Scientist: The target is a nuclear transport factor 2 family protein from an Acidimicrobiia bacterium.

Target sequence: MNLDLATVTTSPANDSGASLNADDRAAIADLLYAYAWHLDRNEPEEVGEVFSEDASLDYGPEYPTIVGRREIVEAVARGQREIFSGCSHHISNVRISPAGDEEAAVTSYVYSWTQYRSGAPDGDMWGQYHCRVRRTDEGWRIAEMVLRVAGMKNFHRGSMHPIGRRP

Starting minibinder: GRSPADEAEDAAIKARIKPVFDRLIALYESGKASPEEIQAVKDEADALIRELAAFNGLPFEQTKRRVILENGPPPA

Here is the predicted structure of the unmutated complex.
């Protein structure tokens, strides 16, 4: 069975083996809220904590997929230190598609505003995070995150994965 | 371990790479660069990556991956 990243709304009824309870769904959604919160506060170590140790982060074709929590923390920290003087990430429209008790596909919308250390005009990005999340000994964690972009202005890269808008 | 001279040459090539990626990022941030301007800077970066790969005896794609992780546009 393929995971459906278009997700379904939380169902009140558990079906056999594919449901998550309300506490699980809340914890999963909070991964994305915490990601945005810690990014905006320039707290790269805490950003790393929403990821599993072996997680991957794919920010588009012009940057290699980052593999590993430590590598994600280092990439985020470099961006905060060298490129970004401020940011604000706004998470919405979270959808969760369970895959048994231990895994789920999760999508959210994101809007980000970005201020650059260079003094360039502020950047804007409208997109979606497409994630796979997994239950670990430490709780739910993001195992894969892919940014897909609907639009951007003055964003710090040129090519991004599209959201797949039909023509 | 590598000799001090080899470490210095590796560092010198890397020091030439960073400003090229800084220019690429600035072009993207401007929102006004032409595709031709972007490609010219990417070609310049690829040439230096080729030089670094050759110096270290490593495959081009492996070297490019490391260089982009260290110098390219990071996660926002």
């Amino acid at each position: 069975m393929n995971l459906d990243l278009a997700t379904v709304t939380t169902s009140p009824a558990n079906d056999s083996g594919a449901s998550l309870n309300a506490d699980d769904r809340a914890a999963i959604a909070d991964l994305l809220y915490a990601y945005a919160w810690h990014l905006d506060r320039n707290e790269p170590e805490e950003v790393g904590e929403v990821f599993s140790e072996d997680a991957s982060l794919d920010y588009g074709p012009e940057y290699p997929t980052i593999v590993g929590r430590r590598e994600i923390v280092e990439a985020v920290a470099r961006g905060q230190r060298e490129i970004f003087s401020g940011c604000s990430h706004h998470i919405s429209n979270v959808r969760i598609s369970p895959a048994g008790d231990e895994e789920a596909a999760v999508t959210s919308y994101v809007y980000s505003w970005t201020q650059y250390r260079s003094g360039a005009p502020d950047g804007d990005m409208w997109g979606q995070y497409h994630c796979r999340v997994r239950r670990t000994d430490e709780g739910w964690r993001i195992a894969e995150m892919v940014l897909r972009v609907a639009g951007m202005k003055n964003f710090h890269r040129g090519s991004m994965h599209p959201i797949g808008r039909r023509p | 371990g590598r000799s001090p001279a080899d470490e210095a040459e590796d560092a010198a090539i890397k020091a030439r790479i960073k400003p090229v990626f800084d220019r690429l990022i600035a072009l993207y941030e401007s929102g006004k660069a032409s595709p031709e301007e972007i490609q010219a800077v990417k070609d310049e970066a690829d040439a230096l990556i080729r030089e670094l790969a050759a110096f270290n005896g490593l495959p081009f794609e492996q070297t490019k991956r490391r260089v982009i992780l260290e110098n390219g546009p990071p996660p926002a």

All structures and outcomes here are computational predictions, not measurements.

I'm tempted to drop the binder edits Y28F+P74Q. Would I miss a better binder?

Colleague: No, predicted binding declines. Binder Phe28 loses the tyrosine's hydrogen bond to target Glu62. Binder Gln74 gains one to target Tyr63, but gives up the proline's contacts with target Phe84 and Arg157. Nearby backbone hydrogen bonds also disappear, so proline may hold this loop in shape. The starting design remains our template.

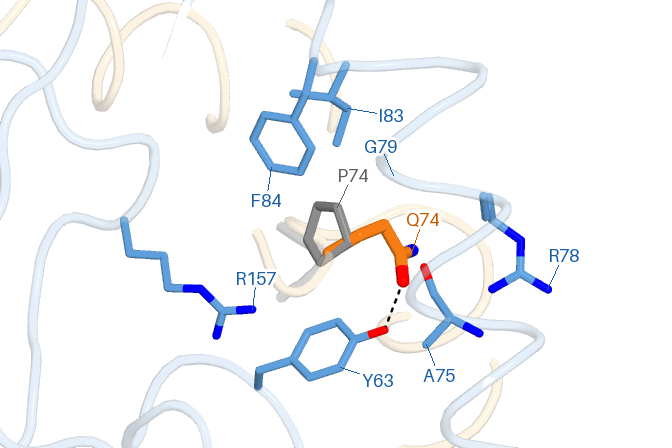
P74Q near target Tyr63, Phe84 and Arg157, with the old side chain gray, the new one orange and target residues blue. These views use one predicted model apiece and draw its polar contacts as dashes; some don't hold up in repeat predictions, and the text doesn't count them.

Scientist: Which way does binding move with Y28F alone?

Colleague: It is predicted to stay about level, so the template keeps Tyr28. Either ring rests against target His156, Arg157 and Gly158, and the hydroxyl's bond to target Glu62 seems dispensable. That points to P74Q as the previous candidate's problem.

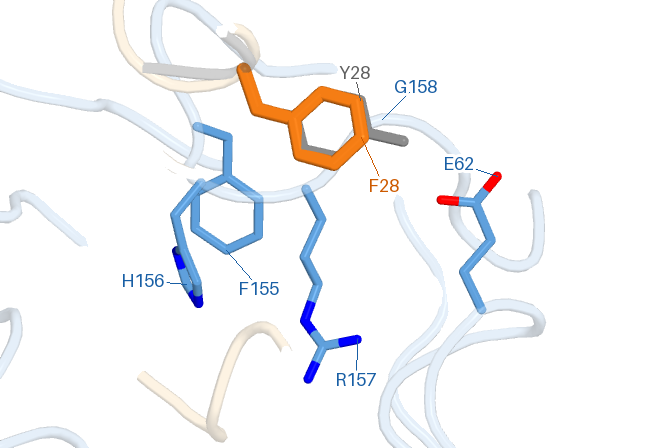
Y28F beside target Glu62, His156, Arg157 and Gly158.

Scientist: Is G72Y an upgrade?

Colleague: No, a large predicted downgrade. Binder Gly72 hydrogen-bonds through its backbone to target Arg78, whereas the tyrosine candidate cannot be placed reliably. This loop may need glycine's small size or its unusual backbone angles.

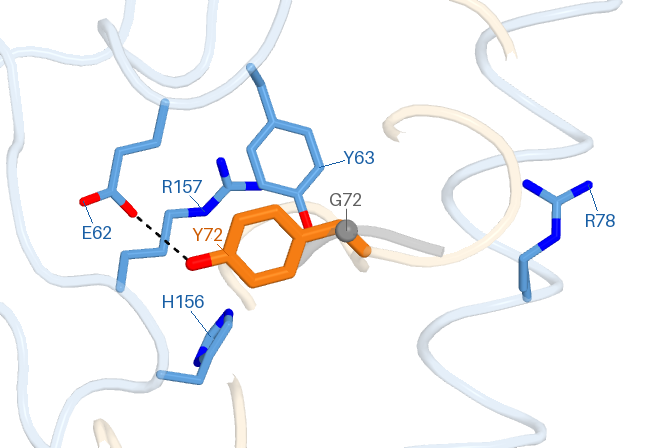
G72Y near target Tyr63, Arg78 and Arg157.

Scientist: Would skipping L69F+A76V mean missing a better binder?

Colleague: Yes, keep it; modelled binding improves. In the binder's third helix, Leu69 lies against target Tyr63 and Pro64, while Phe69 reaches target Tyr63, Ile66, Glu71, Glu74 and Ala75. At the binder's tip, Val76 retains alanine's contacts, adds packing against target Cys87 and His156, and gains a backbone hydrogen bond to target His89.

Fuller packing probably outweighs binder Arg65 losing its hold on target Pro64 and Thr65, though neither edit can claim the credit alone. Both enter the template.

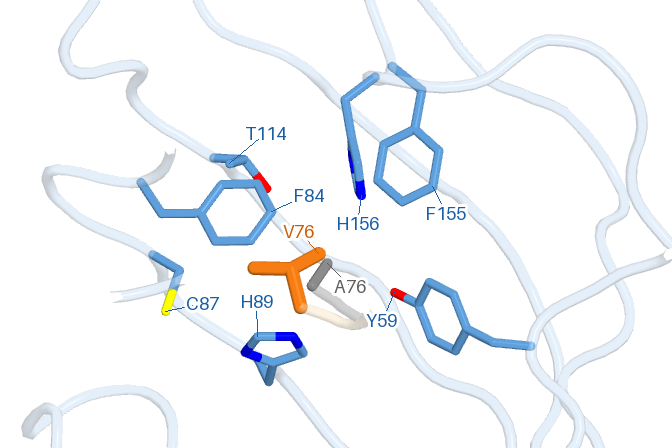
A76V among target Tyr59, Phe84, Cys87, His89 and Phe155.

Scientist: For E29Q, what is the direction of any change?

Colleague: Essentially none is predicted. In the binder's first helix, Glu29 contacts target Tyr116, Ala120 and His156 and hydrogen-bonds to target Ser118. Neutral Gln29 keeps only the histidine contact and adds target Asn154. Elsewhere, binder Arg66 gains a salt bridge to target Glu71, while binder Pro74 loses a backbone bond. These trades may cancel out, and Glu29 stays.

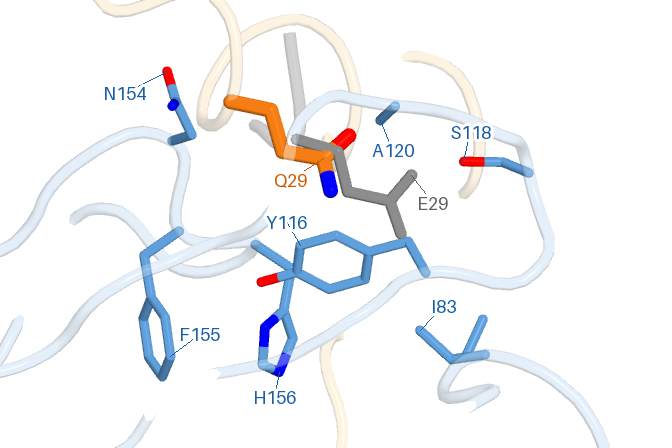
E29Q near target Tyr116, Ser118, Asn154 and His156.

Scientist: Does N71Q count as an upgrade?

Colleague: No, predicted binding is far worse. Asparagine and glutamine at this binder position both merely graze target Arg78, so the contacts don't explain the drop.

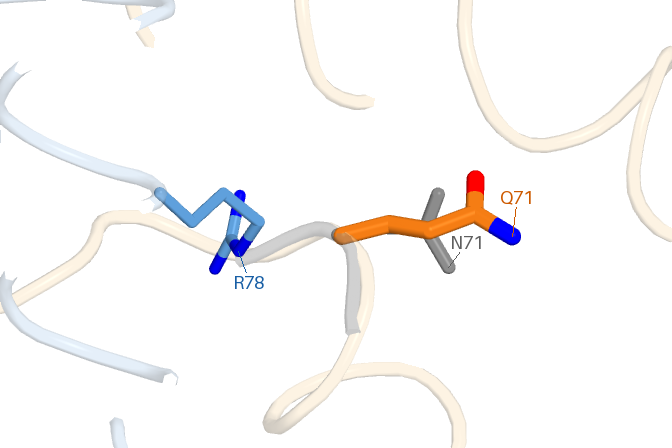
N71Q beside target Arg78.

Scientist: Would I lose anything by leaving out F69R?

Colleague: No, drop it; it is expected to bind less well. Binder Arg69 preserves the backbone bonds to target Tyr63 and Arg78, but loses the ring's packing, including against target Ile66 and Ala75. A flexible, charged side chain seems a poor substitute on this partly nonpolar patch.

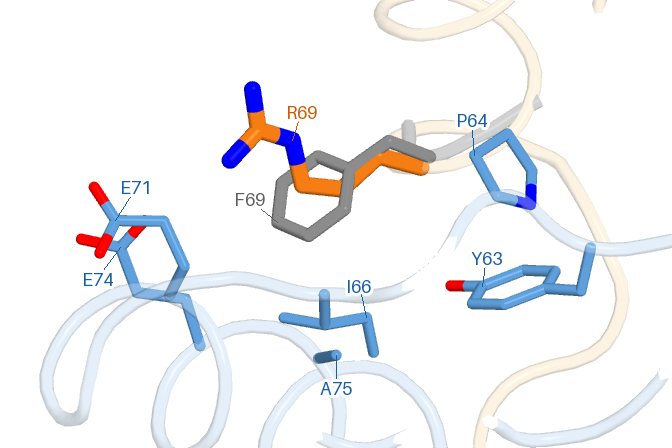
F69R among target Tyr63, Ile66, Glu71, Glu74 and Ala75.

Scientist: Where does K18Y take binding?

Colleague: Sharply downward in the prediction. Binder Lys18 forms a salt bridge with target Glu82, which neutral tyrosine cannot replace. Losing that charge pair is a plausible cause, but this candidate has no dependable bound structure to inspect.

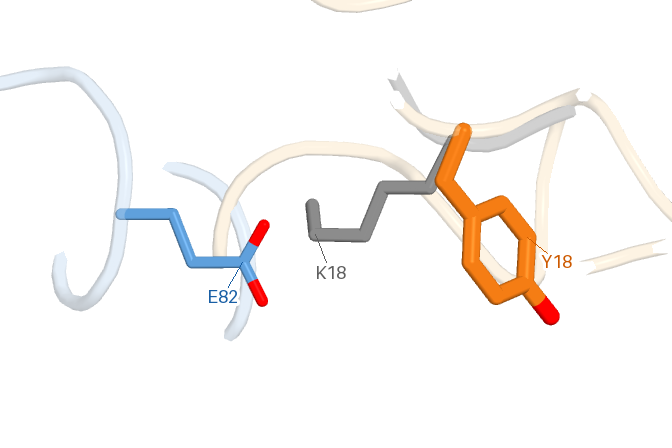
K18Y laid onto the earlier design's pose, beside target Glu82.

Scientist: Is Y28W a step up?

Colleague: Yes, a predicted upgrade. Binder Trp28 still lies against target His156, Arg157 and Gly158, and replaces the hydrogen bond to target Glu62 with packing. Binder Pro73 now meets that glutamate too, although a little packing is lost elsewhere. Since phenylalanine roughly matches tyrosine here, ring area appears to matter more than the hydroxyl. Trp28 joins the template.

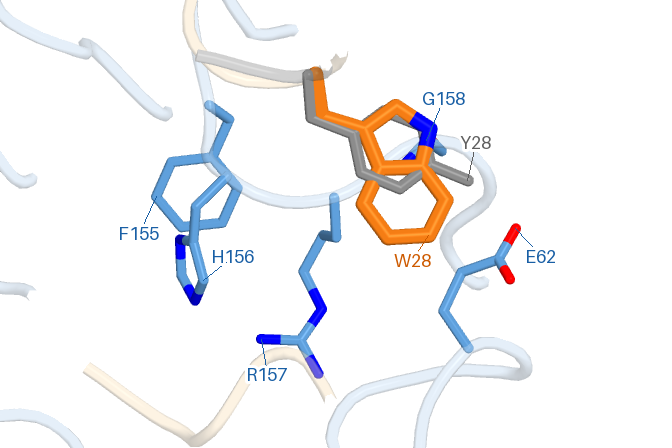
Y28W beside target Glu62, His156, Arg157 and Gly158.

Scientist: Suppose I cut E29I from the panel. Am I missing something better?

Colleague: Yes, computed binding improves. Binder Ile29 gives up glutamate's contacts with target Ser118 and Ala120, but packs against target Tyr116, Asn154 and His156. Its backbone also hydrogen-bonds to the backbone of target Phe155. The branched, nonpolar side chain may seat the main chain in a way glutamate and glutamine do not. The template takes Ile29.

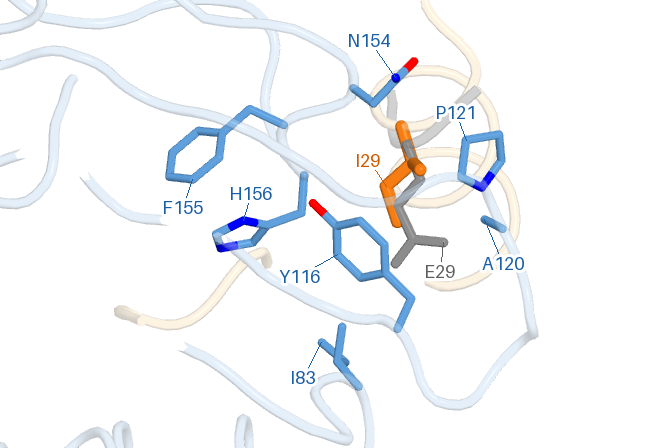
E29I among target Tyr116, Asn154, Phe155 and His156.

Scientist: Which direction does K42P+R65Y go?

Colleague: Predicted binding falls steeply. Binder Tyr65 settles against target Pro64, which arginine only brushes, but binder Pro42 loses lysine's salt bridge to target Glu62. Binder Ile29's backbone bond goes too. Proline could also distort the binder's second helix, though this candidate doesn't separate the edits.

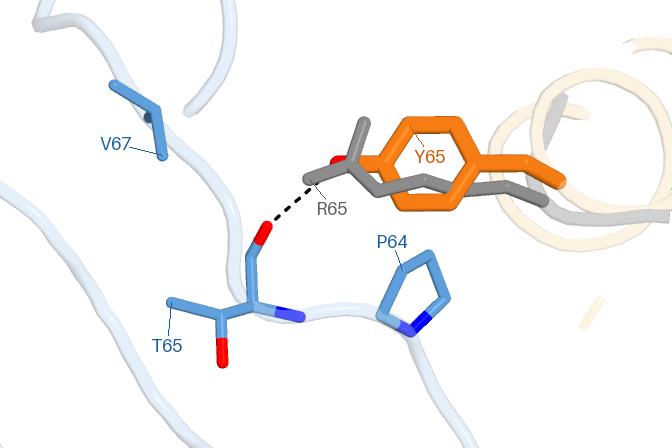
R65Y near target Pro64, Thr65 and Val67.

Scientist: Is I68V an upgrade?

Colleague: More of a sidegrade, as modelled. Both binder side chains touch target Tyr63 and Pro64, so isoleucine's extra carbon seems to add little. The template retains Ile68.

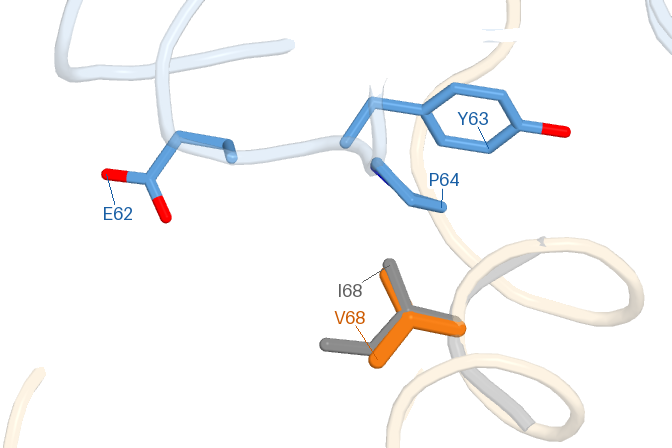
I68V beside target Glu62, Tyr63 and Pro64.

Scientist: Would discarding I29G cost me a better binder?

Colleague: No, its predicted binding is much weaker. Binder Gly29 only skims target Tyr116, Asn154 and His156, where isoleucine packs, and the bond to target Phe155 disappears. That suggests even a backbone bond can depend on a side chain for positioning. Glycine may also loosen the helix.

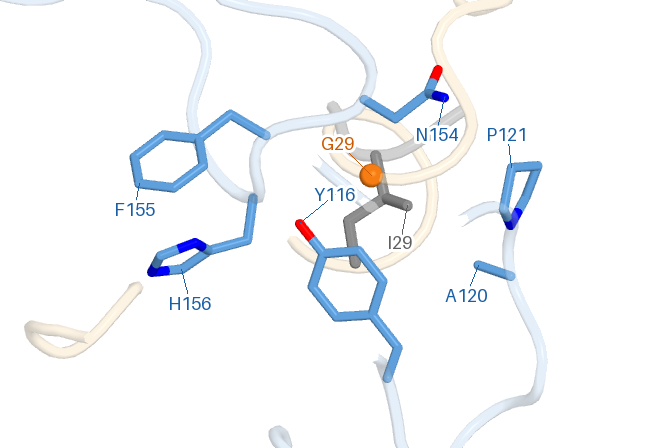
I29G near target Tyr116, Asn154, Phe155 and His156.

Scientist: Does S30R shift binding either way?

Colleague: Not appreciably in the prediction. Serine and arginine alike make only glancing contact with target Asn154, so the added charge apparently finds no partner. Binder Ser30 stays.

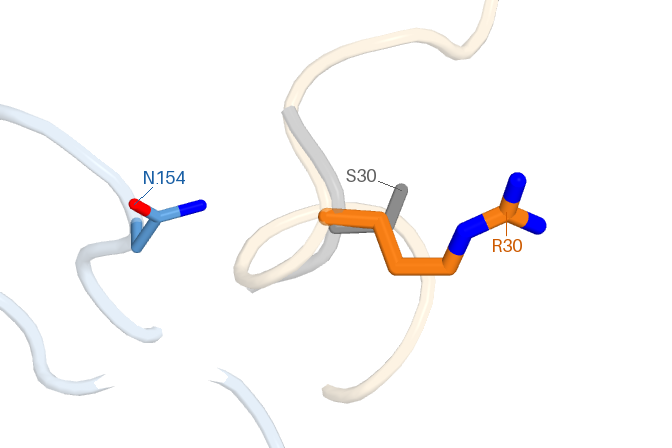
S30R beside target Asn154.

Scientist: Does R65L+P75V improve on the template?

Colleague: No, it's a major predicted downgrade. Binder Leu65 makes fuller contact with target Pro64 than arginine does. Binder Val75 keeps proline's contacts with target Leu57, Tyr59 and Ala75, but trades target Ile66 for target Val76. The binder's own Val76 loses its bond to target His89, and binder Phe69 and Pro74 each lose a contact, though Pro74 gains another. Removing proline may shift the tail, but neither edit is isolated.

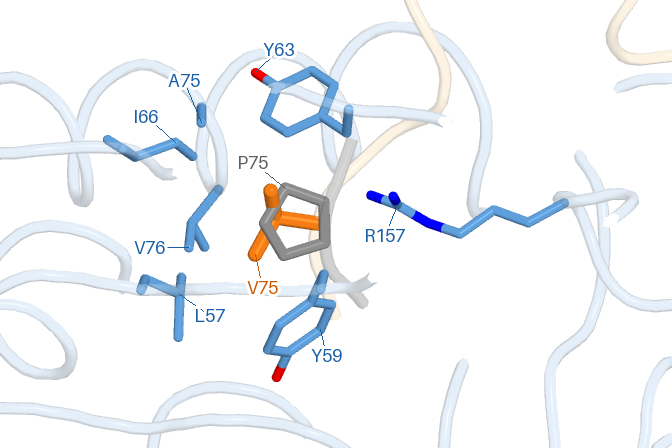
P75V among target Leu57, Tyr59, Ile66, Ala75 and Val76.

Scientist: If I pass over E70Y, do I miss an improvement?

Colleague: No, expected binding is about the same, and binder Glu70 stays. Either residue hydrogen-bonds to target Arg78 through its backbone, which probably explains the tolerance.

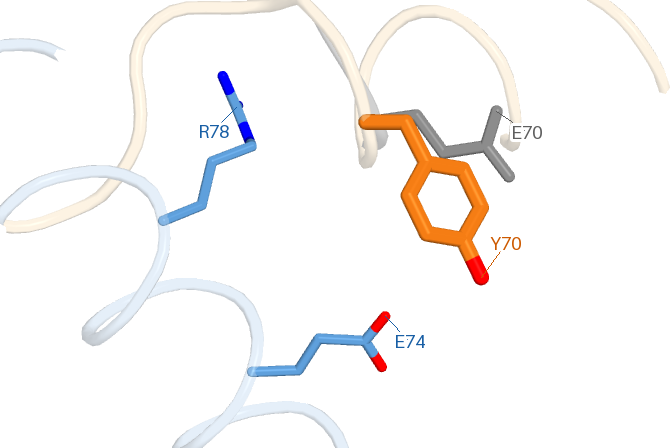
E70Y near target Glu74 and Arg78.

Scientist: Which design comes out best overall?

Colleague: The one carrying Y28W+E29I+L69F+A76V, predicted to bind far better than the start, with a confidently modelled interface.

Its sequence: GRSPADEAEDAAIKARIKPVFDRLIALWISGKASPEEIQAVKDEADALIRELAAFNGLPFEQTKRRVIFENGPPPV

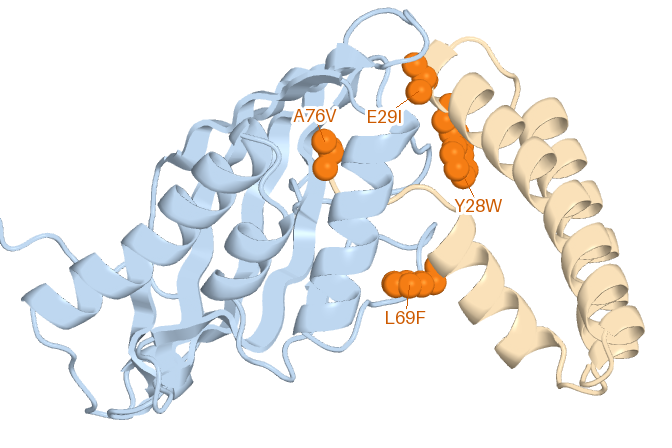
The final complex, with the target pale blue, the binder pale orange and side chains that differ from the start as orange spheres.

Scientist: What does this target want from a binder?

Colleague: The predictions favor a broad aromatic ring at binder position 28 and a branched nonpolar residue at 29, both against the target loop around His156. They favor Phe69 on the target's Tyr63 and Ile66 patch, together with binder Val76 near target Phe84 and Phe155.

They also support keeping binder Lys18 and Lys42 as positive partners for target Glu82 and Glu62, and preserving binder Asn71, Gly72 and the proline-rich tail. Binder positions 30, 68 and 70 tolerate the edits tried. Avoid glycine at 29, arginine at 69, glutamine at 71 and tyrosine at 18 or 72. Proline at 42 and replacements for Pro74 or Pro75 also look unfavorable, though that evidence comes from paired edits.